The binder covered a largely hydrophobic surface of a DUF6215 domain-containing protein from Kitasatospora, made of strands and a phenylalanine-bearing loop, with a short helix to one side. The 64-residue minibinder lay on it with an N-terminal strand and three helices. Every structure here was computed, as was every verdict on whether binding rose, fell or held; nothing was measured.

Target: MPVRPASYDHAGSTDPRIAVVEPYGTESSLTAGKTRRNTRATVTTAALAAAGLGGAAWVMTVARTEQAEPPAACVAARPTDPPGYAALCAALNRPDLPALLGTPKDRVSIAQPAPFAFGAAMAEVRLGTYVVALTESSTTVEEIADTPRYLPHAVTLLDHPAQTYSTDAMTFGSDAQGKAGFLGIGSRVEHLIAAQAPGIPGGRTFEIAVFRNDGRPVDDATVHRVAEAVFPTLPAWTIAPPTSPGN

Starting binder: MYFNLFDPVKYLIDKLDEKERKKVKELTKLLDDYWDILSEDEYNEIQREIMNILEDVIIEKYFN

Each round was compared with the reference, the best design up to then. Mutated residues are always the binder's, and the residues they touch are the target's.

## Round 1: Asp36Val + Glu40Met

Neither Asp36 (second helix) nor Glu40 (third helix) had a steady target contact. Replacing them gave a large predicted loss. The binder shifted and the new side chains only grazed the target, so trading exposed charges for unburied hydrophobic groups may have been the cost.

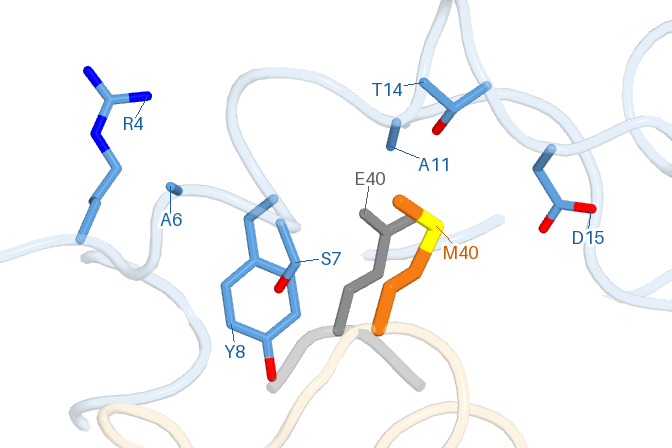
Glu40Met near target Tyr8, Thr14 and Asp15, with the old side chain gray, the new one orange and target residues blue. Only one of the repeated predictions is pictured each time, with dashes for its possible hydrogen bonds; the discussion ignores those that don't recur across predictions.

## Round 2: Met1Phe + Phe3Glu + Phe6Lys

In the strand, Met1 made a backbone hydrogen bond with Ser174, while Phe3 paired with Phe172 and packed against it and Phe116. Phe6, in the first helix, lay on Ala133, Val189, Ala209 and Phe211. The calculation strongly disfavored the trio. Phe1 hardly engaged, Glu3 met Phe211, and Lys6 reached Met122 and Glu207. A salt bridge to Glu207 probably could not repay the lost aromatic packing.

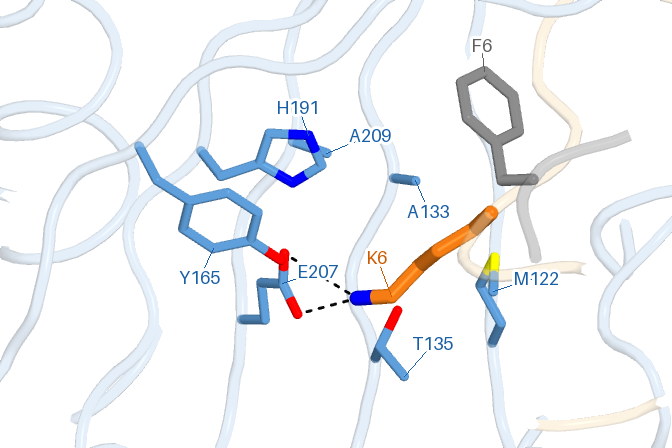
Phe6Lys among target Met122, Ala133, Glu207 and Ala209.

## Round 3: Leu31Phe + Ile58Arg + Ile59Val

Leu31, in the second helix, rested on Arg149. Both third-helix isoleucines touched Phe172, and Ile59 also reached Ala180. This variant came out far behind in the prediction. It could not be placed reliably on the target, so no contacts explain the result.

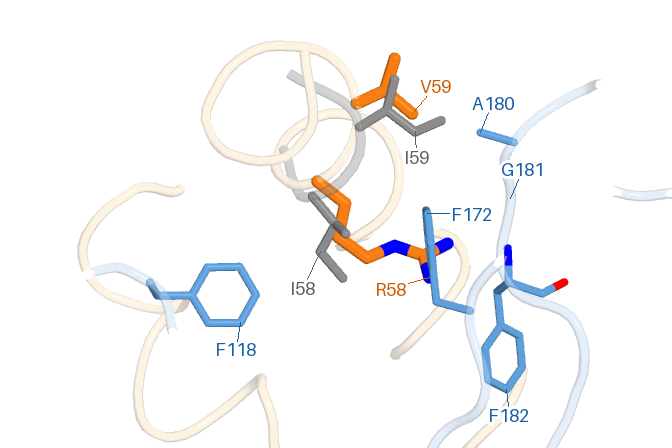
Ile58Arg + Ile59Val, laid onto the earlier pose, near target Phe118, Phe172 and Ala180.

## Round 4: Tyr2Trp + Trp35His + Glu55Thr

Tyr2 hydrogen-bonded to the Ser174 backbone and touched Leu183. Trp35, in the second helix, covered Arg37, Pro148, Arg149 and Leu151, and Glu55, in the third, lay against Phe172 and Gly181. Predicted binding was essentially unchanged. Trp2 took over strand pairing with Phe172 and packed on Pro115 and Phe116, His35 kept Pro148 and Arg149, and Thr55 met Phe182. Gains and losses may have cancelled.

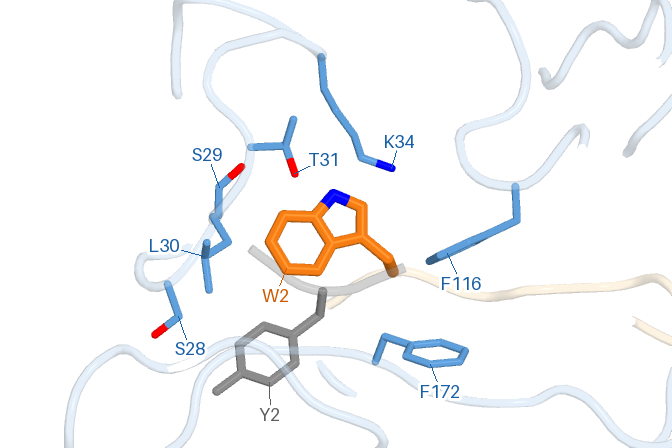
Tyr2Trp with target Phe116 and Phe172.

## Round 5: Tyr2Trp

Here Tyr2, the partner of Ser174 and Leu183, was changed alone. The calculation showed no real difference. Trp2 only brushed Thr171, suggesting that the larger ring found no pocket.

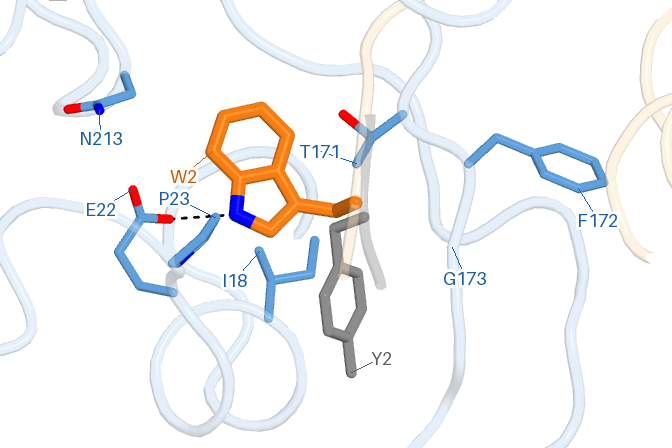
Tyr2Trp near target Thr171, Phe172 and Gly173.

## Round 6: Tyr2Leu + Gln47Tyr

Tyr2 was replaced again, along with third-helix Gln47, which hydrogen-bonded to Asp168 and touched Met170. The pair was predicted to impair binding severely. Leu2 paired with Phe172, much as Trp2 had in round 4, while Tyr47 packed on Met170 and Ile185 without the hydrogen bond. That made position 47 the likelier culprit.

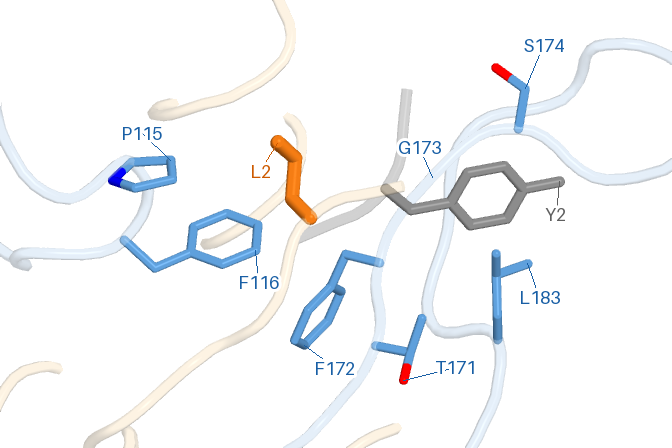
Tyr2Leu beside target Pro115, Phe116 and Phe172.

## Round 7: Tyr11Phe + Tyr43Asp + Glu55Arg

First-helix Tyr11 touched Phe118 and Ala120, third-helix Tyr43 packed against and hydrogen-bonded to Arg149, and Glu55 lay on Phe172 and Gly181. A large predicted loss followed. Phe11 kept Phe118, but Asp43 found no steady partner, Arg55 made only glancing contact, and the binder's Phe3 left Phe172. Several weakened spots probably added up.

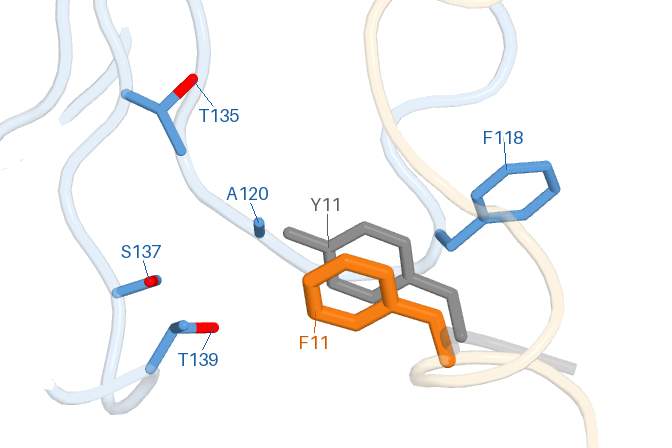
Tyr11Phe near target Phe118 and Ala120.

## Round 8: Leu12Met + Gln47Val + Asn52Gln

First-helix Leu12 sat on Phe118, Gln47 engaged Asp168 and Met170, and third-helix Asn52 skimmed Phe182. The calculation disfavored this set. Met12 held Phe118, Gln52 lost contact, and Val47 packed on Met170 and Ile185. Valine's side chain cannot hydrogen-bond to Asp168, which may have mattered.

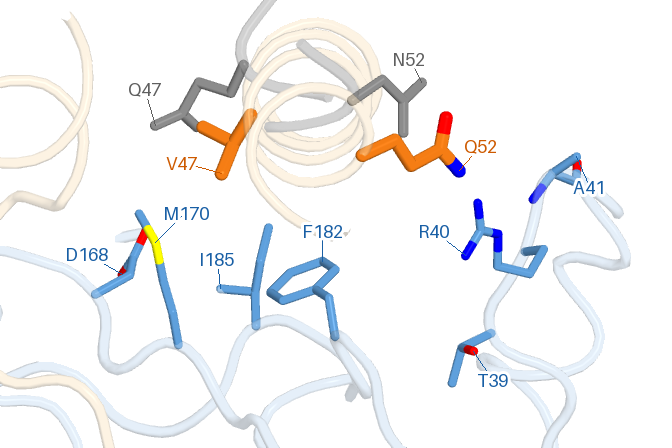
Gln47Val + Asn52Gln near target Asp168, Met170, Phe182 and Ile185.

## Round 9: Asn4His + Leu31Phe

Asn4, in the loop after the strand, touched Ala169 and Phe211 and hydrogen-bonded to Thr171; Leu31 rested on Arg149. These mutations were expected to reduce affinity sharply. His4 kept the hydrogen bond and Phe31 still met Arg149, but the binder's Trp35 lost Arg149 and its Leu5 lost Phe118. The bulkier rings may have displaced their neighbors.

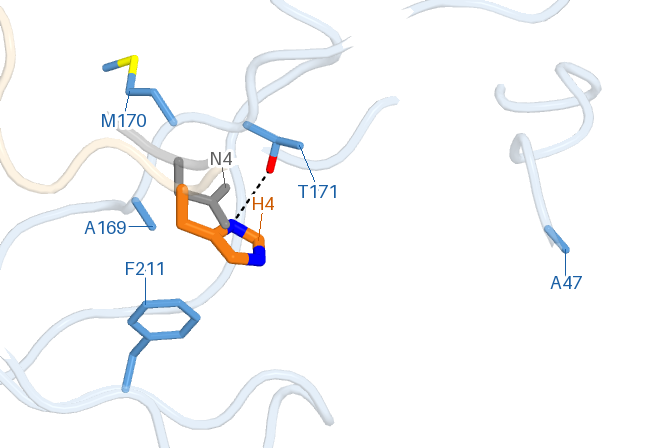
Asn4His beside target Ala169, Thr171 and Phe211.

## Round 10: Asp32Glu + Gln47Leu + Glu55Asp

Second-helix Asp32 formed a salt bridge with Arg149, Gln47 bonded to Asp168, and Glu55 touched Phe172 and Gly181. The prediction put the variant far behind. Glu32 kept the bridge, and Asp55 traded Phe172 for a hydrogen bond to the Phe182 backbone. Leu47 packed on Met170 and Ile185, so the missing Asp168 bond was again a suspect.

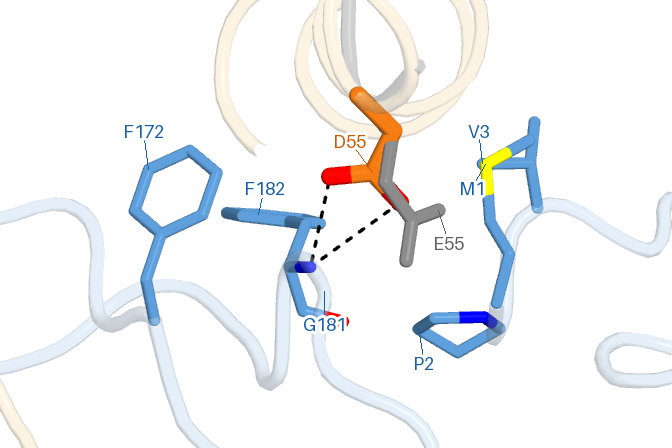
Glu55Asp near target Phe172, Gly181 and Phe182, with the old binder laid onto the new pose.

## Round 11: Asn4Val

This time Asn4, which contacted Ala169, Thr171 and Phe211, was mutated alone. The result was a predicted gain, and the variant became the reference. Val4 gave up the hydrogen bond and packed on Val131 and Phe211 as the binder resettled. A compact nonpolar group apparently suited this greasy patch better than an amide.

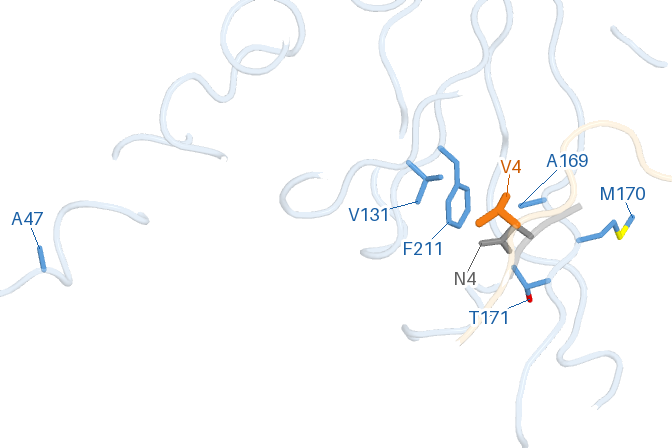
Asn4Val with target Val131, Thr171 and Phe211.

## Round 12: Tyr2Trp

In the new reference, Tyr2 hydrogen-bonded to Asn213 and, through its backbone, to Arg126. Tryptophan left predicted binding about level. It kept the Arg126 bond and packed on Phe211 and Asn213, but the binder's Val4 lost Val131, perhaps an even trade.

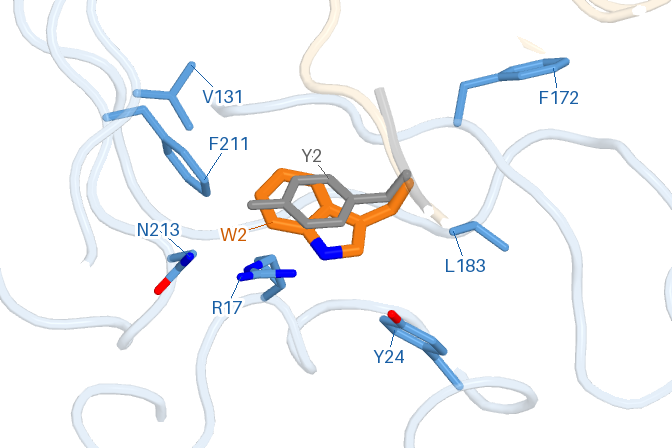
Tyr2Trp near target Val131, Phe211 and Asn213.

## Round 13: Met1Glu

Met1 now only grazed Gly173 and Ser174. The calculation was indifferent to its replacement. Glu1 was just as loosely engaged, so its charge presumably had little to act on.

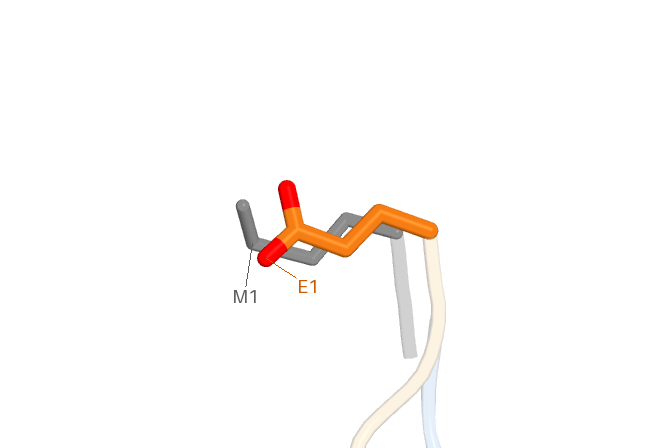
Met1Glu, with no target residue close enough to be drawn.

## Round 14: Pro8Ala + Leu12Phe

In the first helix, Pro8 skimmed Met170 and Leu12 touched Phe118. Together the mutations were predicted to improve binding, and both were carried forward. Ala8 and Phe12 each packed on Phe118, and the strand slid so that the binder's Met1 paired with Phe172. A closer fit around the Phe118 ring is a plausible cause, though neither mutation was tested alone.

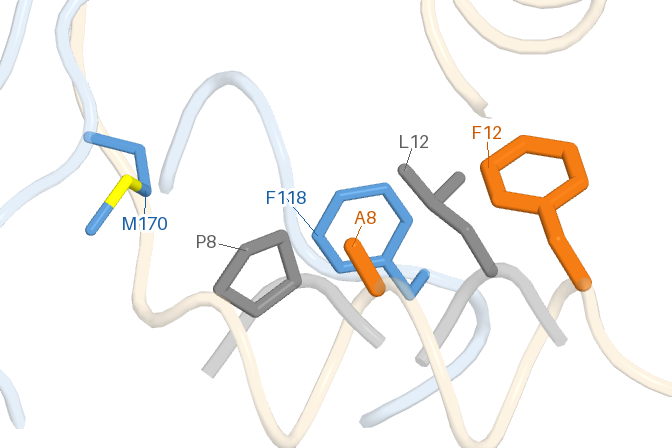
Pro8Ala + Leu12Phe with target Phe118 and Met170.

## Round 15: Arg48Gln + Ile59Lys

In the third helix, Arg48 lay on Phe182 and Ile185, and Ile59 on Phe172 and Ala180. The variant roughly tied with the reference in the prediction. Both new residues kept those partners, probably through their aliphatic stems.

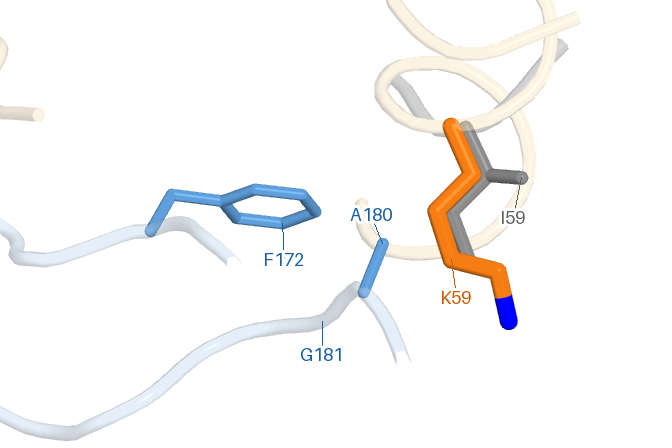
Ile59Lys beside target Phe172, Ala180 and Gly181.

## Round 16: Arg48Glu

This mutation reversed the charge of Arg48, the residue lying on Phe182 and Ile185. Expected affinity hardly moved. Glu48 made the same contacts, suggesting that packing mattered more here than charge.

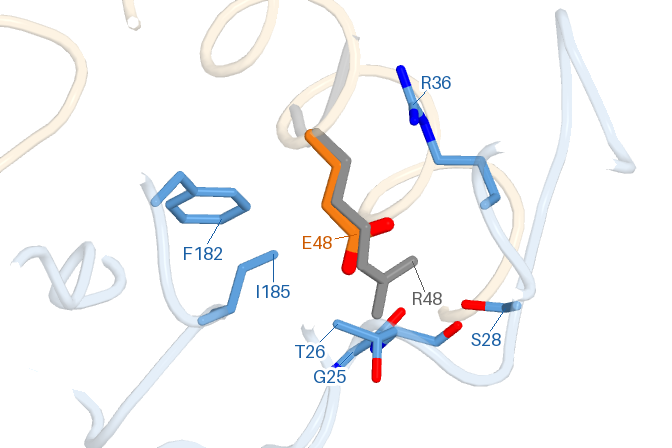
Arg48Glu near target Phe182 and Ile185, with the old binder laid onto the new pose.

## Round 17: Met1Glu + Tyr2Trp + Phe6Gly

By now Met1 paired with Phe172 and touched Pro115 and Phe116, Tyr2 lay on Ala169, Thr171 and Phe211, and Phe6 had moved to Thr139 and Tyr150. The combination came out ahead in the prediction and became the reference. Glu1 kept methionine's contacts and added a salt bridge to Arg126, despite the like charge of nearby Glu124. Trp2 packed on Met122, Val131, Ala169, Val189 and Phe211 and hydrogen-bonded to Glu124, while Gly6 made almost no contact. The strand's new register may explain why two previously neutral mutations now found partners, but none of the three can take sole credit.

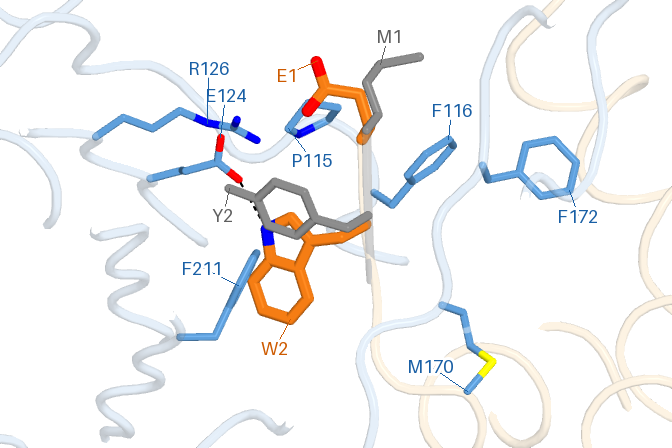
Met1Glu + Tyr2Trp among target Phe116, Glu124, Arg126 and Phe211.

## Round 18: Thr28Gln + Leu31Gln

In the second helix, Thr28 brushed Arg149 and Leu31 packed against it. The calculation heavily disfavored the two glutamines. Both touched Arg149, and Gln28 hydrogen-bonded to it, but the binder shifted and its Glu1 lost Pro115 and Phe116. The local contacts did not explain the drop.

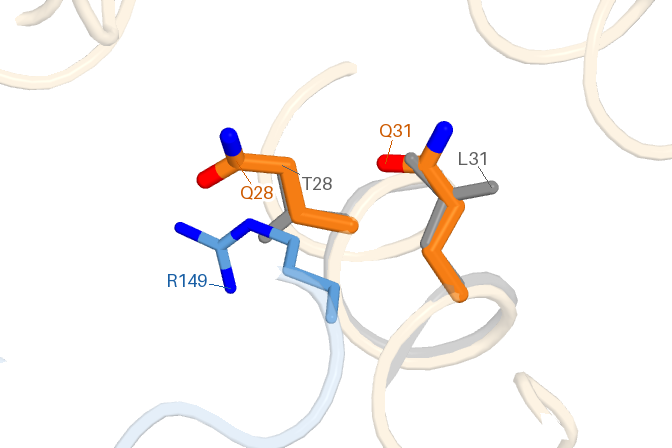
Thr28Gln + Leu31Gln at target Arg149, with the old binder laid onto the new pose.

## What the target wants

The best design came from round 17 and carried Met1Glu + Tyr2Trp + Asn4Val + Phe6Gly + Pro8Ala + Leu12Phe. Its interface was modelled with confidence, and its predicted binding was far better than the start's.

Final binder: EWFVLGDAVKYFIDKLDEKERKKVKELTKLLDDYWDILSEDEYNEIQREIMNILEDVIIEKYFN

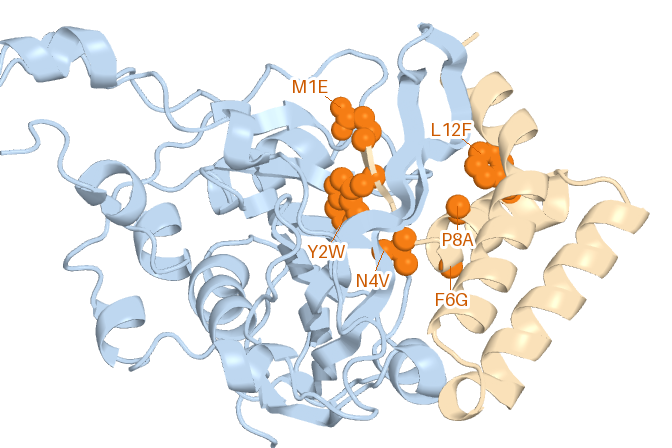
The final complex, with the target pale blue, the binder pale orange and side chains that differ from the start as orange spheres.

The predictions favored a binder strand paired with target Met170 and Phe172, with Glu1 reaching target Arg126 and a large aromatic at position 2 filling the patch around target Val131 and Phe211. A small nonpolar residue suited position 4, although it finally rested on target Thr167. Target Phe116 and Phe118 were best covered by hydrophobic side chains, supplied by binder Phe3, Ala8, Tyr11, Phe12 and Tyr62.

Along the third helix, the favored designs laid Met51, Ile58 and Ile59 on target Phe172 and kept Gln47 bonded to target Asp168. Positions 48 and 59 tolerated long polar or charged side chains. Binder Leu31, Asp32 and Trp35 held target Arg149 through packing and a salt bridge.

The calculations argued against replacing Gln47 or Leu31, putting charges in place of the aromatics on hydrophobic patches, and making exposed acidic positions greasy. Each of those warnings rests on combined mutations, so the blame on any single residue remains an inference.